# A Nanobody on a Ketoacyl Reductase: Reading an Interface One Mutation at a Time

The target is beta-ketoacyl-ACP reductase, an enzyme of fatty acid synthesis. The binder is a nanobody, a single antibody domain that reaches its target mainly through three loops, CDR1, CDR2 and CDR3. Every structure here is modelled, and every change in binding is a prediction, not a measurement.

Target sequence: MKLQDKVAIITGGGRGIGRAIAKKFASEGAKVVINYSKSEKESQSLAQEIKNDGGTALVVKADVSKTNEVKELVKKTMDEFGRVDILVNNAGVLIPASFLDSTEEMWDMTIDVNLKGSYLCSKEVATIMLDQKKGKIINISSVCGLVQKTALGNTPYVASKAGVIGLTRSLAVNLGPTINVNAIAPGVIDTDMVSFFTPERMNVIVDETPVKRIGKPEEIATAALFLASDESDYITGEVITVSGGRGMR

Starting nanobody sequence: EVQLVESGGGLVQPGGSLRLSCAASGRTLGILLMGWYRQAPGKGRELVAGIYVLFGETGYADSVKGRFTISRDNAKNTLYLQMNSLRPEDTAVYYCAFKEVILYAEAPEPKDYWGQGTLVTVSS

Modelled complex:
Amino acid sequence: MKLQDKVAIITGGGRGIGRAIAKKFASEGAKVVINYSKSEKESQSLAQEIKNDGGTALVVKADVSKTNEVKELVKKTMDEFGRVDILVNNAGVLIPASFLDSTEEMWDMTIDVNLKGSYLCSKEVATIMLDQKKGKIINISSVCGLVQKTALGNTPYVASKAGVIGLTRSLAVNLGPTINVNAIAPGVIDTDMVSFFTPERMNVIVDETPVKRIGKPEEIATAALFLASDESDYITGEVITVSGGRGMR
Amino acid sequence: EVQLVESGGGLVQPGGSLRLSCAASGRTLGILLMGWYRQAPGKGRELVAGIYVLFGETGYADSVKGRFTISRDNAKNTLYLQMNSLRPEDTAVYYCAFKEVILYAEAPEPKDYWGQGTLVTVSS
Repeated sequence: MKLQDKVAIITGGGRGIGRAIAKKFASEGAKVVINYSKSEKESQSLAQEIKNDGGTALVVKADVSKTNEVKELVKKTMDEFGRVDILVNNAGVLIPASFLDSTEEMWDMTIDVNLKGSYLCSKEVATIMLDQKKGKIINISSVCGLVQKTALGNTPYVASKAGVIGLTRSLAVNLGPTINVNAIAPGVIDTDMVSFFTPERMNVIVDETPVKRIGKPEEIATAALFLASDESDYITGEVITVSGGRGMR
Repeated sequence: EVQLVESGGGLVQPGGSLRLSCAASGRTLGILLMGWYRQAPGKGRELVAGIYVLFGETGYADSVKGRFTISRDNAKNTLYLQMNSLRPEDTAVYYCAFKEVILYAEAPEPKDYWGQGTLVTVSS
């Protein structure tokens, strides 16, 4: 098992990509802390599924944009498991809007969850990981933060996901050699987030994607597993695009 | 809280035209779709025309393509449906709807706003 006895915090872990990551990590022997802010029912269901399969899970409510709630998330993890080996910053929000329709409220909510939340969680676990002499931080960005062609609309979201890449690189420099910090930039993944695309927009996305389909959450989880494992110790400050070839740099 | 008020419905002869208006008031966060729906007697509501705000794309039901045009006036916060070459099968109650969504990575929070509807009758 690639993550035997490792303790992993997955923010936004109740649905979609975060759910797939938490499930994958638990199947590889990790003790997973499933963070949620909105998805209590789904998070509890996932924890029970993991426990039924012989794994270990803890569910913790926290809004990652709030310093005190992040401190409590990490405290509960330390109380239960005594360590933090892996952090996956996956919590995020997308508020659909054209640029001209976007508002300061949309900007603030998006930046606070997607970017500040990743910063706050990383800061809280970093001191623990430095004391432990090893750690892995994996930030879930997006291809829309990397390439202009996929960045039409949703300006605060695009800015936040580009900011996560900058955060990844800065943390890799500042927390090396002890902590590896990397990002995954997913393309379009089959989650609840795709329900708002028209069939016409979905056809364009698939046509632009060399593998000619949207991705599965499990395909992101596979990349996250690699970056969480000892097999990636020489990789830090990197952004791995998992997009079926959409939005190549 | 968003309120939507439709106007412009009425009785029209086949081949005629009507322009529906939907005045929106209140504040929204994260509108995905602004659209016109219709419900004919004995049928469910169907999307007739929509503006997907994220990309600015318009979409139309096959039955109305080339005859109906959706548009918006952002300054007046008003959604329009220009209906030309009307047919008896276009007879329905027409509803304005705004589909609001905030997408959290772990859960969407959809919220739909509907008008009260305006009747369009196409009859000789």

Residues are numbered sequentially along each chain. The site poses a mixed chemical problem. The target offers greasy surface at L94, P96, M193 and F196, but scatters charges around it: basic K38 and R201, acidic D101, E105 and D192. A binder has to cover the first without mishandling the second. Each mutant below is compared with the template, the best design so far.

## 1. L103F

Leucine 103 sits in CDR3 of the binder. What happens when this branched aliphatic side chain becomes a larger, aromatic phenylalanine?

The mutation is computed to be favorable, and F103 enters the template. L103 rests on the target's L94, M193 and F196; F103 keeps all three and adds P96, while the backbone pairing with L94 survives. Two binder contacts elsewhere disappear, F55 with F197 and A105 with G92. The likely gain is extra greasy surface covered by the larger ring.

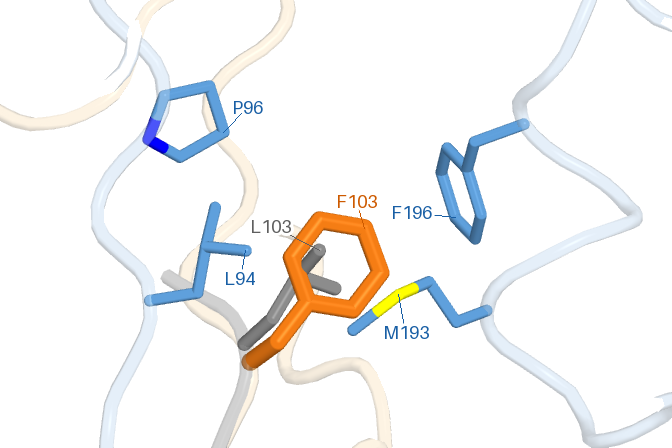
Close-up of L103F, with the old side chain in gray, the new one in orange and target residues L94, P96, M193 and F196 in blue. The close-ups each come from a single predicted structure, whose polar contacts are dashed; the text counts only contacts that most of the models share.

## 2. G30S + Y104R + A107L

One mutation falls in CDR1 and two in CDR3. Glycine gains a small hydroxyl, tyrosine becomes a positively charged arginine, and alanine grows to leucine. Does the trio help?

Together they are computed to be unfavorable, so the template stands. S30 does gain ground, touching the target's I95 and hydrogen-bonding to the backbone of P96, and L107 stays on R15 as A107 did. R104, however, keeps K38 but loses V93, and it brings positive charge close to a lysine. That repulsion may contribute, though the trio cannot be separated. Binder residues Y52 and L54 also lose contacts, with T198 and G153.

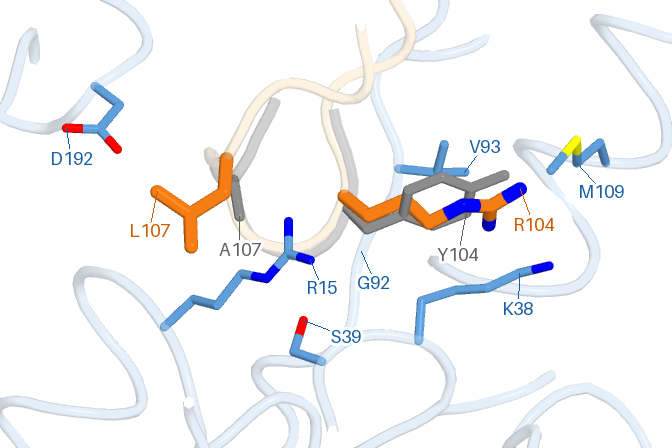
Close-up of Y104R and A107L, with target residues R15, K38, S39, G92, V93, M109 and D192.

## 3. R27D + L32Q + E106D

Here a CDR1 arginine reverses its charge, a CDR1 leucine turns polar, and a CDR3 glutamate shortens to aspartate. Can the interface absorb all three?

This mutant is computed to be strongly unfavorable and is set aside. In the template, R27 forms a salt bridge with the target's E105, L32 covers P96 and F196, and E106 touches I17, T191 and M193. The mutant yields no pose reliable enough to read new contacts from. An acid facing E105 and a polar group over greasy surface are both plausible causes, but this mutant cannot apportion the blame.

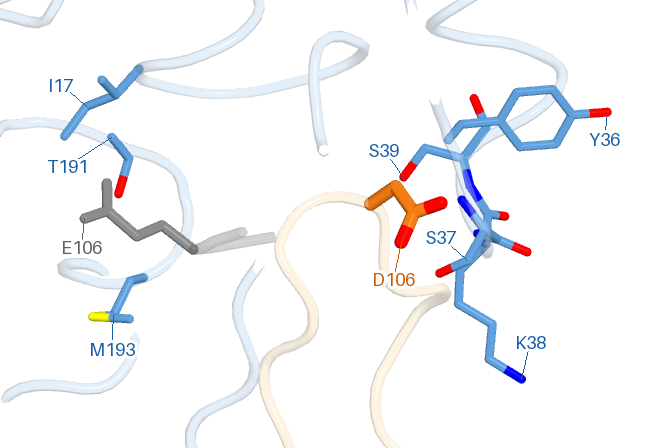
Close-up of E106D, the variant laid onto the earlier design's pose, with target residues I17, Y36, S37, K38, S39, T191 and M193.

## 4. E57H

Glutamate 57 lies in CDR2. How does the binder fare when this acid is replaced by histidine, which is mostly uncharged at neutral pH?

It is computed to be unfavorable, and E57 remains. The glutamate forms a salt bridge with the target's R201, whereas H57 holds no lasting contact. Nearby, L54 lets go of G153 and N154. The simplest inference is that R201 loses its partner of opposite charge.

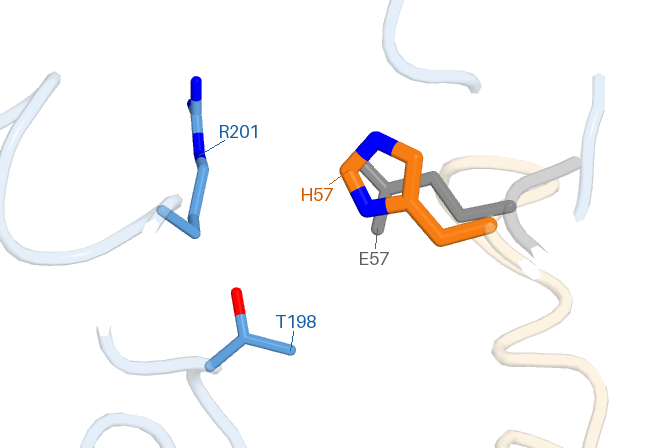
Close-up of E57H, with target residues T198 and R201.

## 5. E106D

Now the CDR3 mutation from glutamate to aspartate is tried alone. Does shortening the acid by one carbon matter?

The change is computed to be roughly neutral, and the template keeps E106. The glutamate touches the target's I17, T191 and M193; the aspartate reaches only T191. Since the charge is preserved, the lost reach may simply count for little. This mutation by itself therefore does not account for the steep loss seen when it accompanied R27D and L32Q.

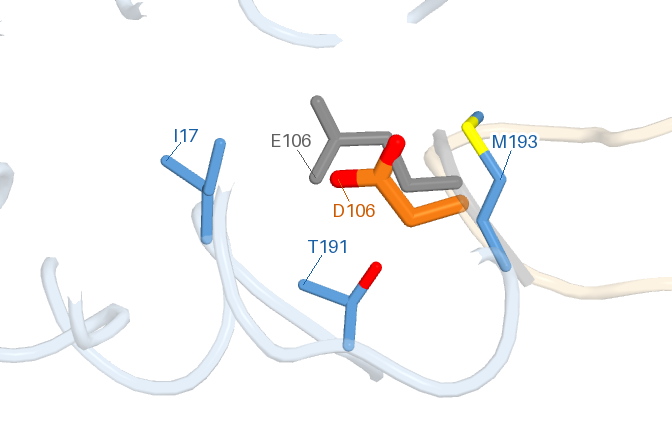
Close-up of E106D, with target residues I17, T191 and M193.

## 6. G30V + E57Q + I102V

A CDR1 glycine becomes a branched valine, the CDR2 acid becomes its neutral amide, and a CDR3 isoleucine loses one carbon. What is the combined effect?

It is computed to be strongly unfavorable, leaving the template untouched. Before the change, G30 only grazes the target's I95, P96 and M106, I102 lightly brushes V93, L94 and I95, and E57 bridges to R201. No trustworthy pose emerges for the mutant, so its contacts cannot be compared. Losing the charge opposite R201 is a reasonable suspect, as with E57H, but the other two mutations may share the cost.

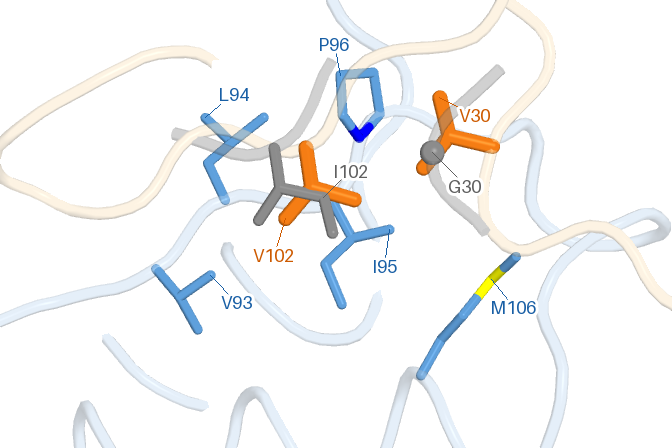
Close-up of G30V and I102V, with target residues V93, L94, I95, P96 and M106.

## 7. P108V

Proline 108, in CDR3, has a ring that restricts the backbone. What if a flexible-backbone valine of similar greasiness takes its place?

This one is computed to be favorable, and V108 joins F103 in the template. The residue's own contacts are unchanged: both versions sit on the target's D192 and F196. The differences lie nearby, where A105 gains A91 and E106 gains Y36 plus a side-chain hydrogen bond to the backbone of S37, while A107 gives up R15. Releasing the proline's constraint may let the loop settle better.

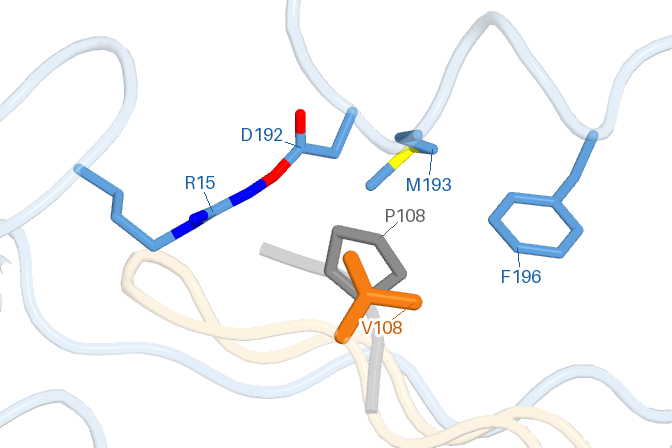
Close-up of P108V, with target residues R15, D192, M193 and F196.

## 8. T28S + L54M

In CDR1, threonine sheds a methyl group; in CDR2, leucine is exchanged for the more flexible methionine. Do these conservative mutations shift anything?

They are computed to be roughly neutral as a pair and are not carried forward. T28 and S28 alike only skim the target's M106. L54 touches A97 and N154, and M54 keeps just N154. Both replacements preserve the general character of the original side chain, which may be why so little changes.

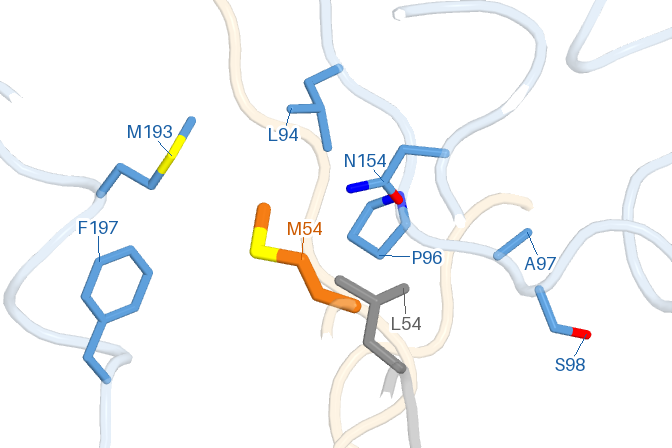
Close-up of L54M, with target residues L94, P96, A97, S98, N154, M193 and F197.

## 9. L33Y + E57D + P110S

This mutant puts a tyrosine in CDR1, shortens the CDR2 acid, and swaps a CDR3 proline for serine. Does the combination pay?

Yes: it is computed to be favorable, and all three mutations enter the template. Positions 33 and 110 have no lasting target contact before or after. At position 57, the glutamate of this template hydrogen-bonds to the target's T198, while D57 forms a salt bridge with R201. That opposite-charge pairing may help, but the gain belongs to the trio, not demonstrably to D57.

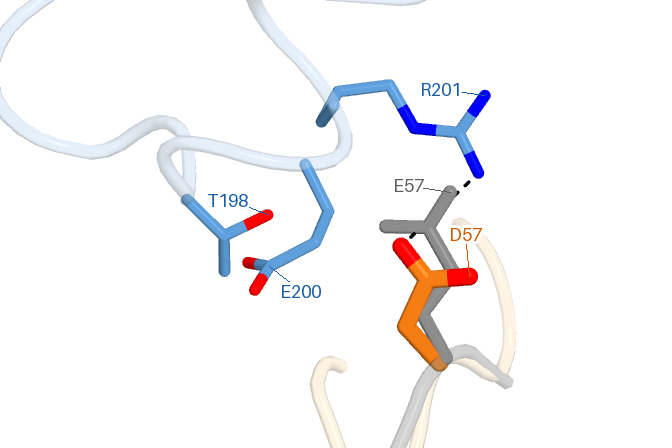
Close-up of E57D, with target residues T198, E200 and R201.

## 10. E106D

The CDR3 loop is now modelled in a somewhat different setting. Does trimming E106 to aspartate have a different effect in the updated template?

Again it is computed to be roughly neutral, so E106 stays. The glutamate touches the target's G12, Y36, K38 and S39, and its side chain hydrogen-bonds to S37, K38 and S39. D106 gives up the packing on Y36 and K38 but keeps much of the hydrogen bonding, and its own backbone now bonds to S39. Both acids seem able to satisfy this polar pocket.

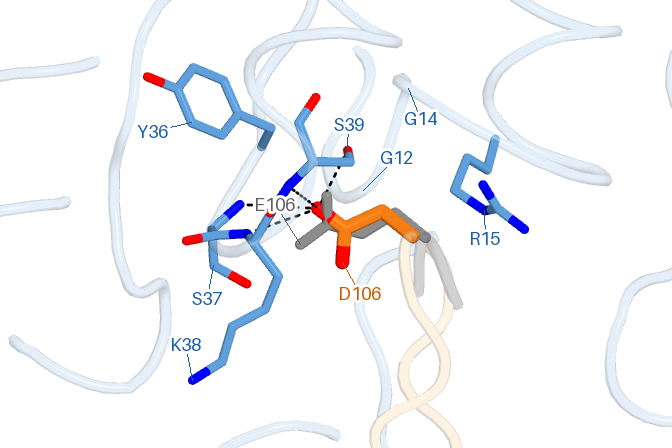
Close-up of E106D, with target residues G12, G14, R15, Y36, S37, K38 and S39.

## 11. E100G + E106D

The same aspartate is joined by a second CDR3 mutation, one that strips residue 100 of its acidic side chain altogether. Does the pair behave differently?

The outcome is computed to be about neutral, with no change of template. Neither E100 nor G100 makes a steady contact with the target, which fits the small effect. D106 repeats its earlier pattern, keeping G12, S39 and hydrogen bonds along S37 to S39. Elsewhere, the binder's L29 drops M109.

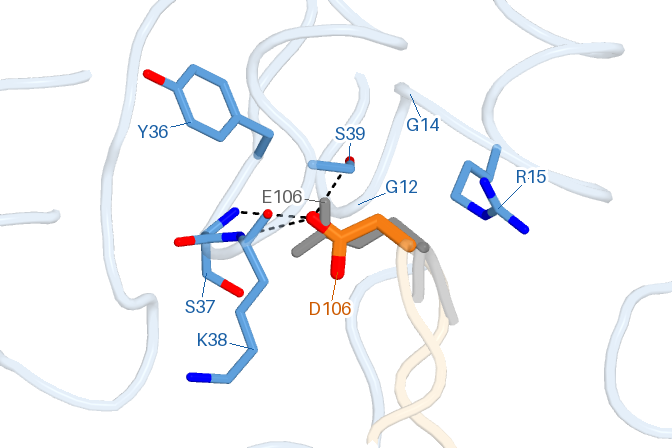
Close-up of E106D, with target residues G12, G14, R15, Y36, S37, K38 and S39.

## 12. M34L + Y52N

Methionine 34 in CDR1 becomes leucine, and tyrosine 52 in CDR2 becomes a smaller, polar asparagine. Can giving up an aromatic ring be worthwhile?

The pair is computed to be favorable, and L34 and N52 are both adopted. Position 34 has no steady target contact in either version; Y52 merely grazes the target's F196 and F197, and N52 touches neither steadily. The gains are indirect: backbone hydrogen bonds appear from I31 to P96 and from L54 to L152, and V53 reaches A97. Perhaps the smaller N52 lets CDR2 sit closer, though the two mutations are not separated.

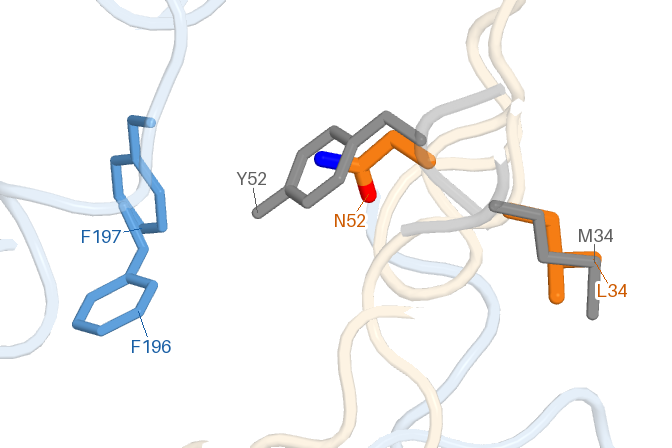
Close-up of Y52N and M34L, with target residues F196 and F197.

## 13. G30K

Acidic D101 and E105 belong to the target's surface near CDR1. Would a long, positively charged lysine at binder position 30 exploit them?

The mutation is computed to be strongly unfavorable, and G30 is retained. K30 forms no salt bridge; it only brushes P96 and M106, much as the glycine does. Meanwhile L29 loses I95, E105 and M109, outweighing a new contact between Y104 and M109. A bulky charged chain probably crowds this spot and disturbs its neighbor.

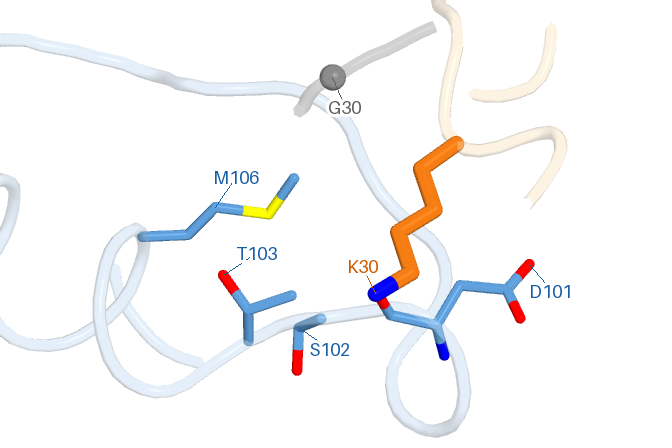
Close-up of G30K, the old binder laid onto the new pose, with target residues D101, S102, T103 and M106.

## 14. F55V

Phenylalanine 55 sits in CDR2. Is a smaller, non-aromatic valine an adequate greasy substitute?

It is computed to be unfavorable, so the phenylalanine stays. F55 covers the target's A151, F197 and R201, while V55 reaches none of them steadily. The backbone hydrogen bonds of I31 with P96 and L54 with L152 vanish too, as does V53's contact with A97; a new hydrogen bond from N74 to D101 does not compensate. Valine is likely too small to fill the ring's place.

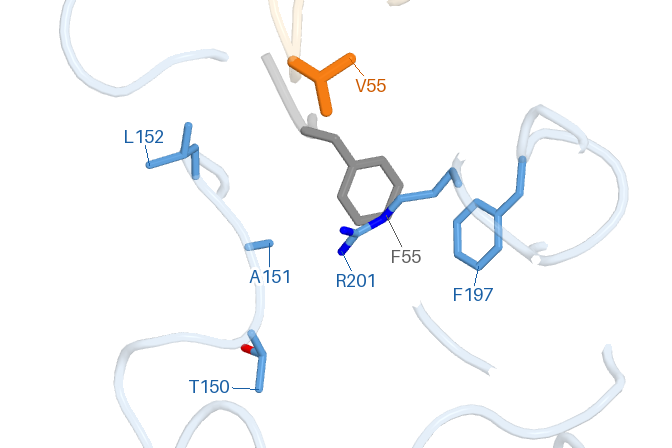
Close-up of F55V, with target residues T150, A151, L152, F197 and R201.

## 15. E100K + E106D

Residue 100 in CDR3 now reverses its charge, alongside the familiar aspartate. Does a lysine there change the verdict?

This mutant is computed to be roughly neutral, and the template is unchanged. K100, like E100, has no steady target contact, so its charge may matter little. D106 again loses Y36 and K38 packing but keeps hydrogen bonds to S37, K38 and S39. Small gains appear where L29 meets M106 and A107 meets K38.

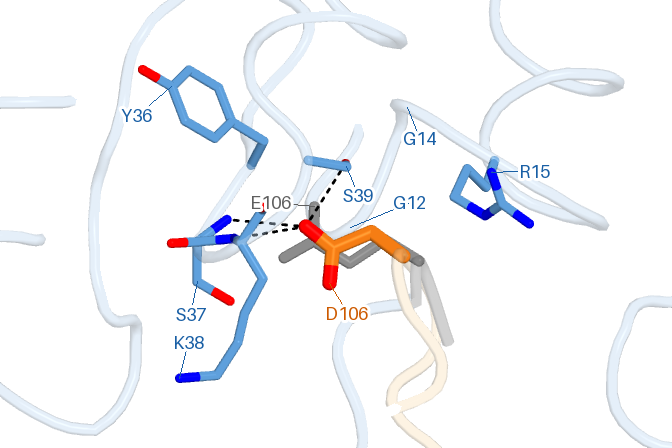
Close-up of E106D, with target residues G12, G14, R15, Y36, S37, K38 and S39.

## 16. L32V + V101I

One carbon leaves a CDR1 side chain and one is added in CDR3. Do two such gentle swaps cancel out?

They do not: the pair is computed to be strongly unfavorable, and the template holds. V32 still touches the target's P96 and F196, and I101 still touches F196. Losses occur around them: L29 leaves I95, I31 loses its backbone bond to P96, and Y33 its hydrogen bond to the backbone of F196. R27 gains E105 and L54 gains P96. A subtle misfit in shape is possible, but the contacts do not fully explain so large a drop.

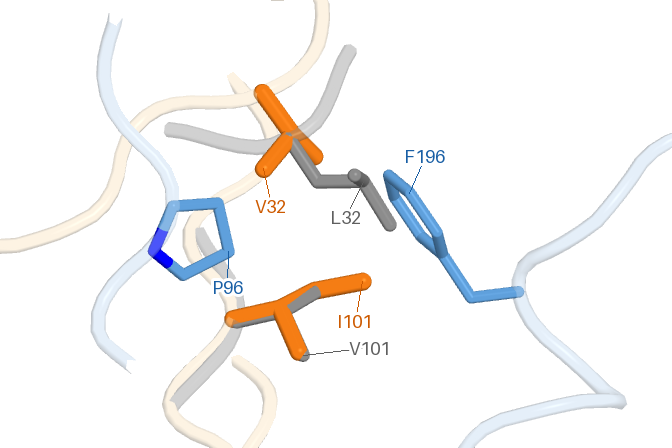
Close-up of L32V and V101I, with target residues P96 and F196.

## The best design

The overall best is the template formed at the twelfth mutant, carrying L33Y, M34L, Y52N, E57D, L103F, P108V and P110S. Its binding is computed to be strongly favorable relative to the start, and its modelled interface is confident.

Final nanobody sequence: EVQLVESGGGLVQPGGSLRLSCAASGRTLGILYLGWYRQAPGKGRELVAGINVLFGDTGYADSVKGRFTISRDNAKNTLYLQMNSLRPEDTAVYYCAFKEVIFYAEAVESKDYWGQGTLVTVSS

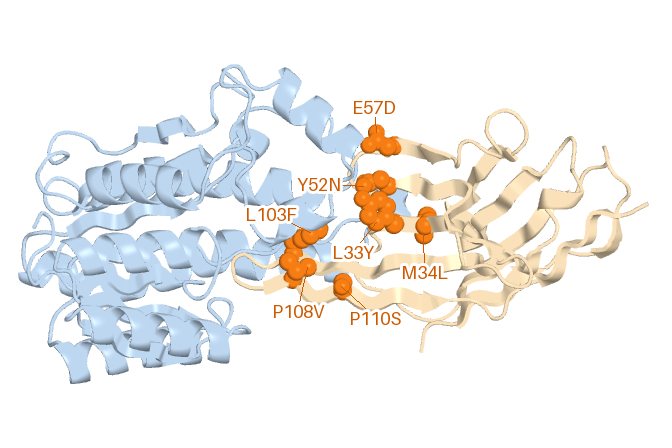
The whole final complex, with the target pale blue, the binder pale orange and the side chains that differ from the start shown as orange spheres.

## What this target wants from a binder

The predictions favor a greasy CDR3 center. Phenylalanine at binder position 103 suits the target's L94, P96, M193 and F196, and valine at 108 is preferred to proline. In CDR2, position 55 wants a large aromatic side chain beside F197 and R201; valine falls short. In CDR1, L32 covers P96 and F196, and both mutants that altered it fared far worse, though always with other mutations present.

Charge should be matched. An acid at position 57 suits R201: histidine alone is unfavorable, glutamine appears in a losing trio, and aspartate in a winning one. R27 and R72 in the final model pair with E105 and D101, and E109 pairs with K38, though R72 and E109 were never varied. Position 106 accepts either acid, in every setting tried.

Position 30 is best left as glycine. Lysine is strongly unfavorable there, and serine and valine occur only in losing combinations. Positive charge near K38, as in Y104R, also looks risky but was never isolated. Position 100 seems permissive. Finally, M34L with Y52N suggests that residues with little direct contact can still matter, by changing how their neighbors meet the target.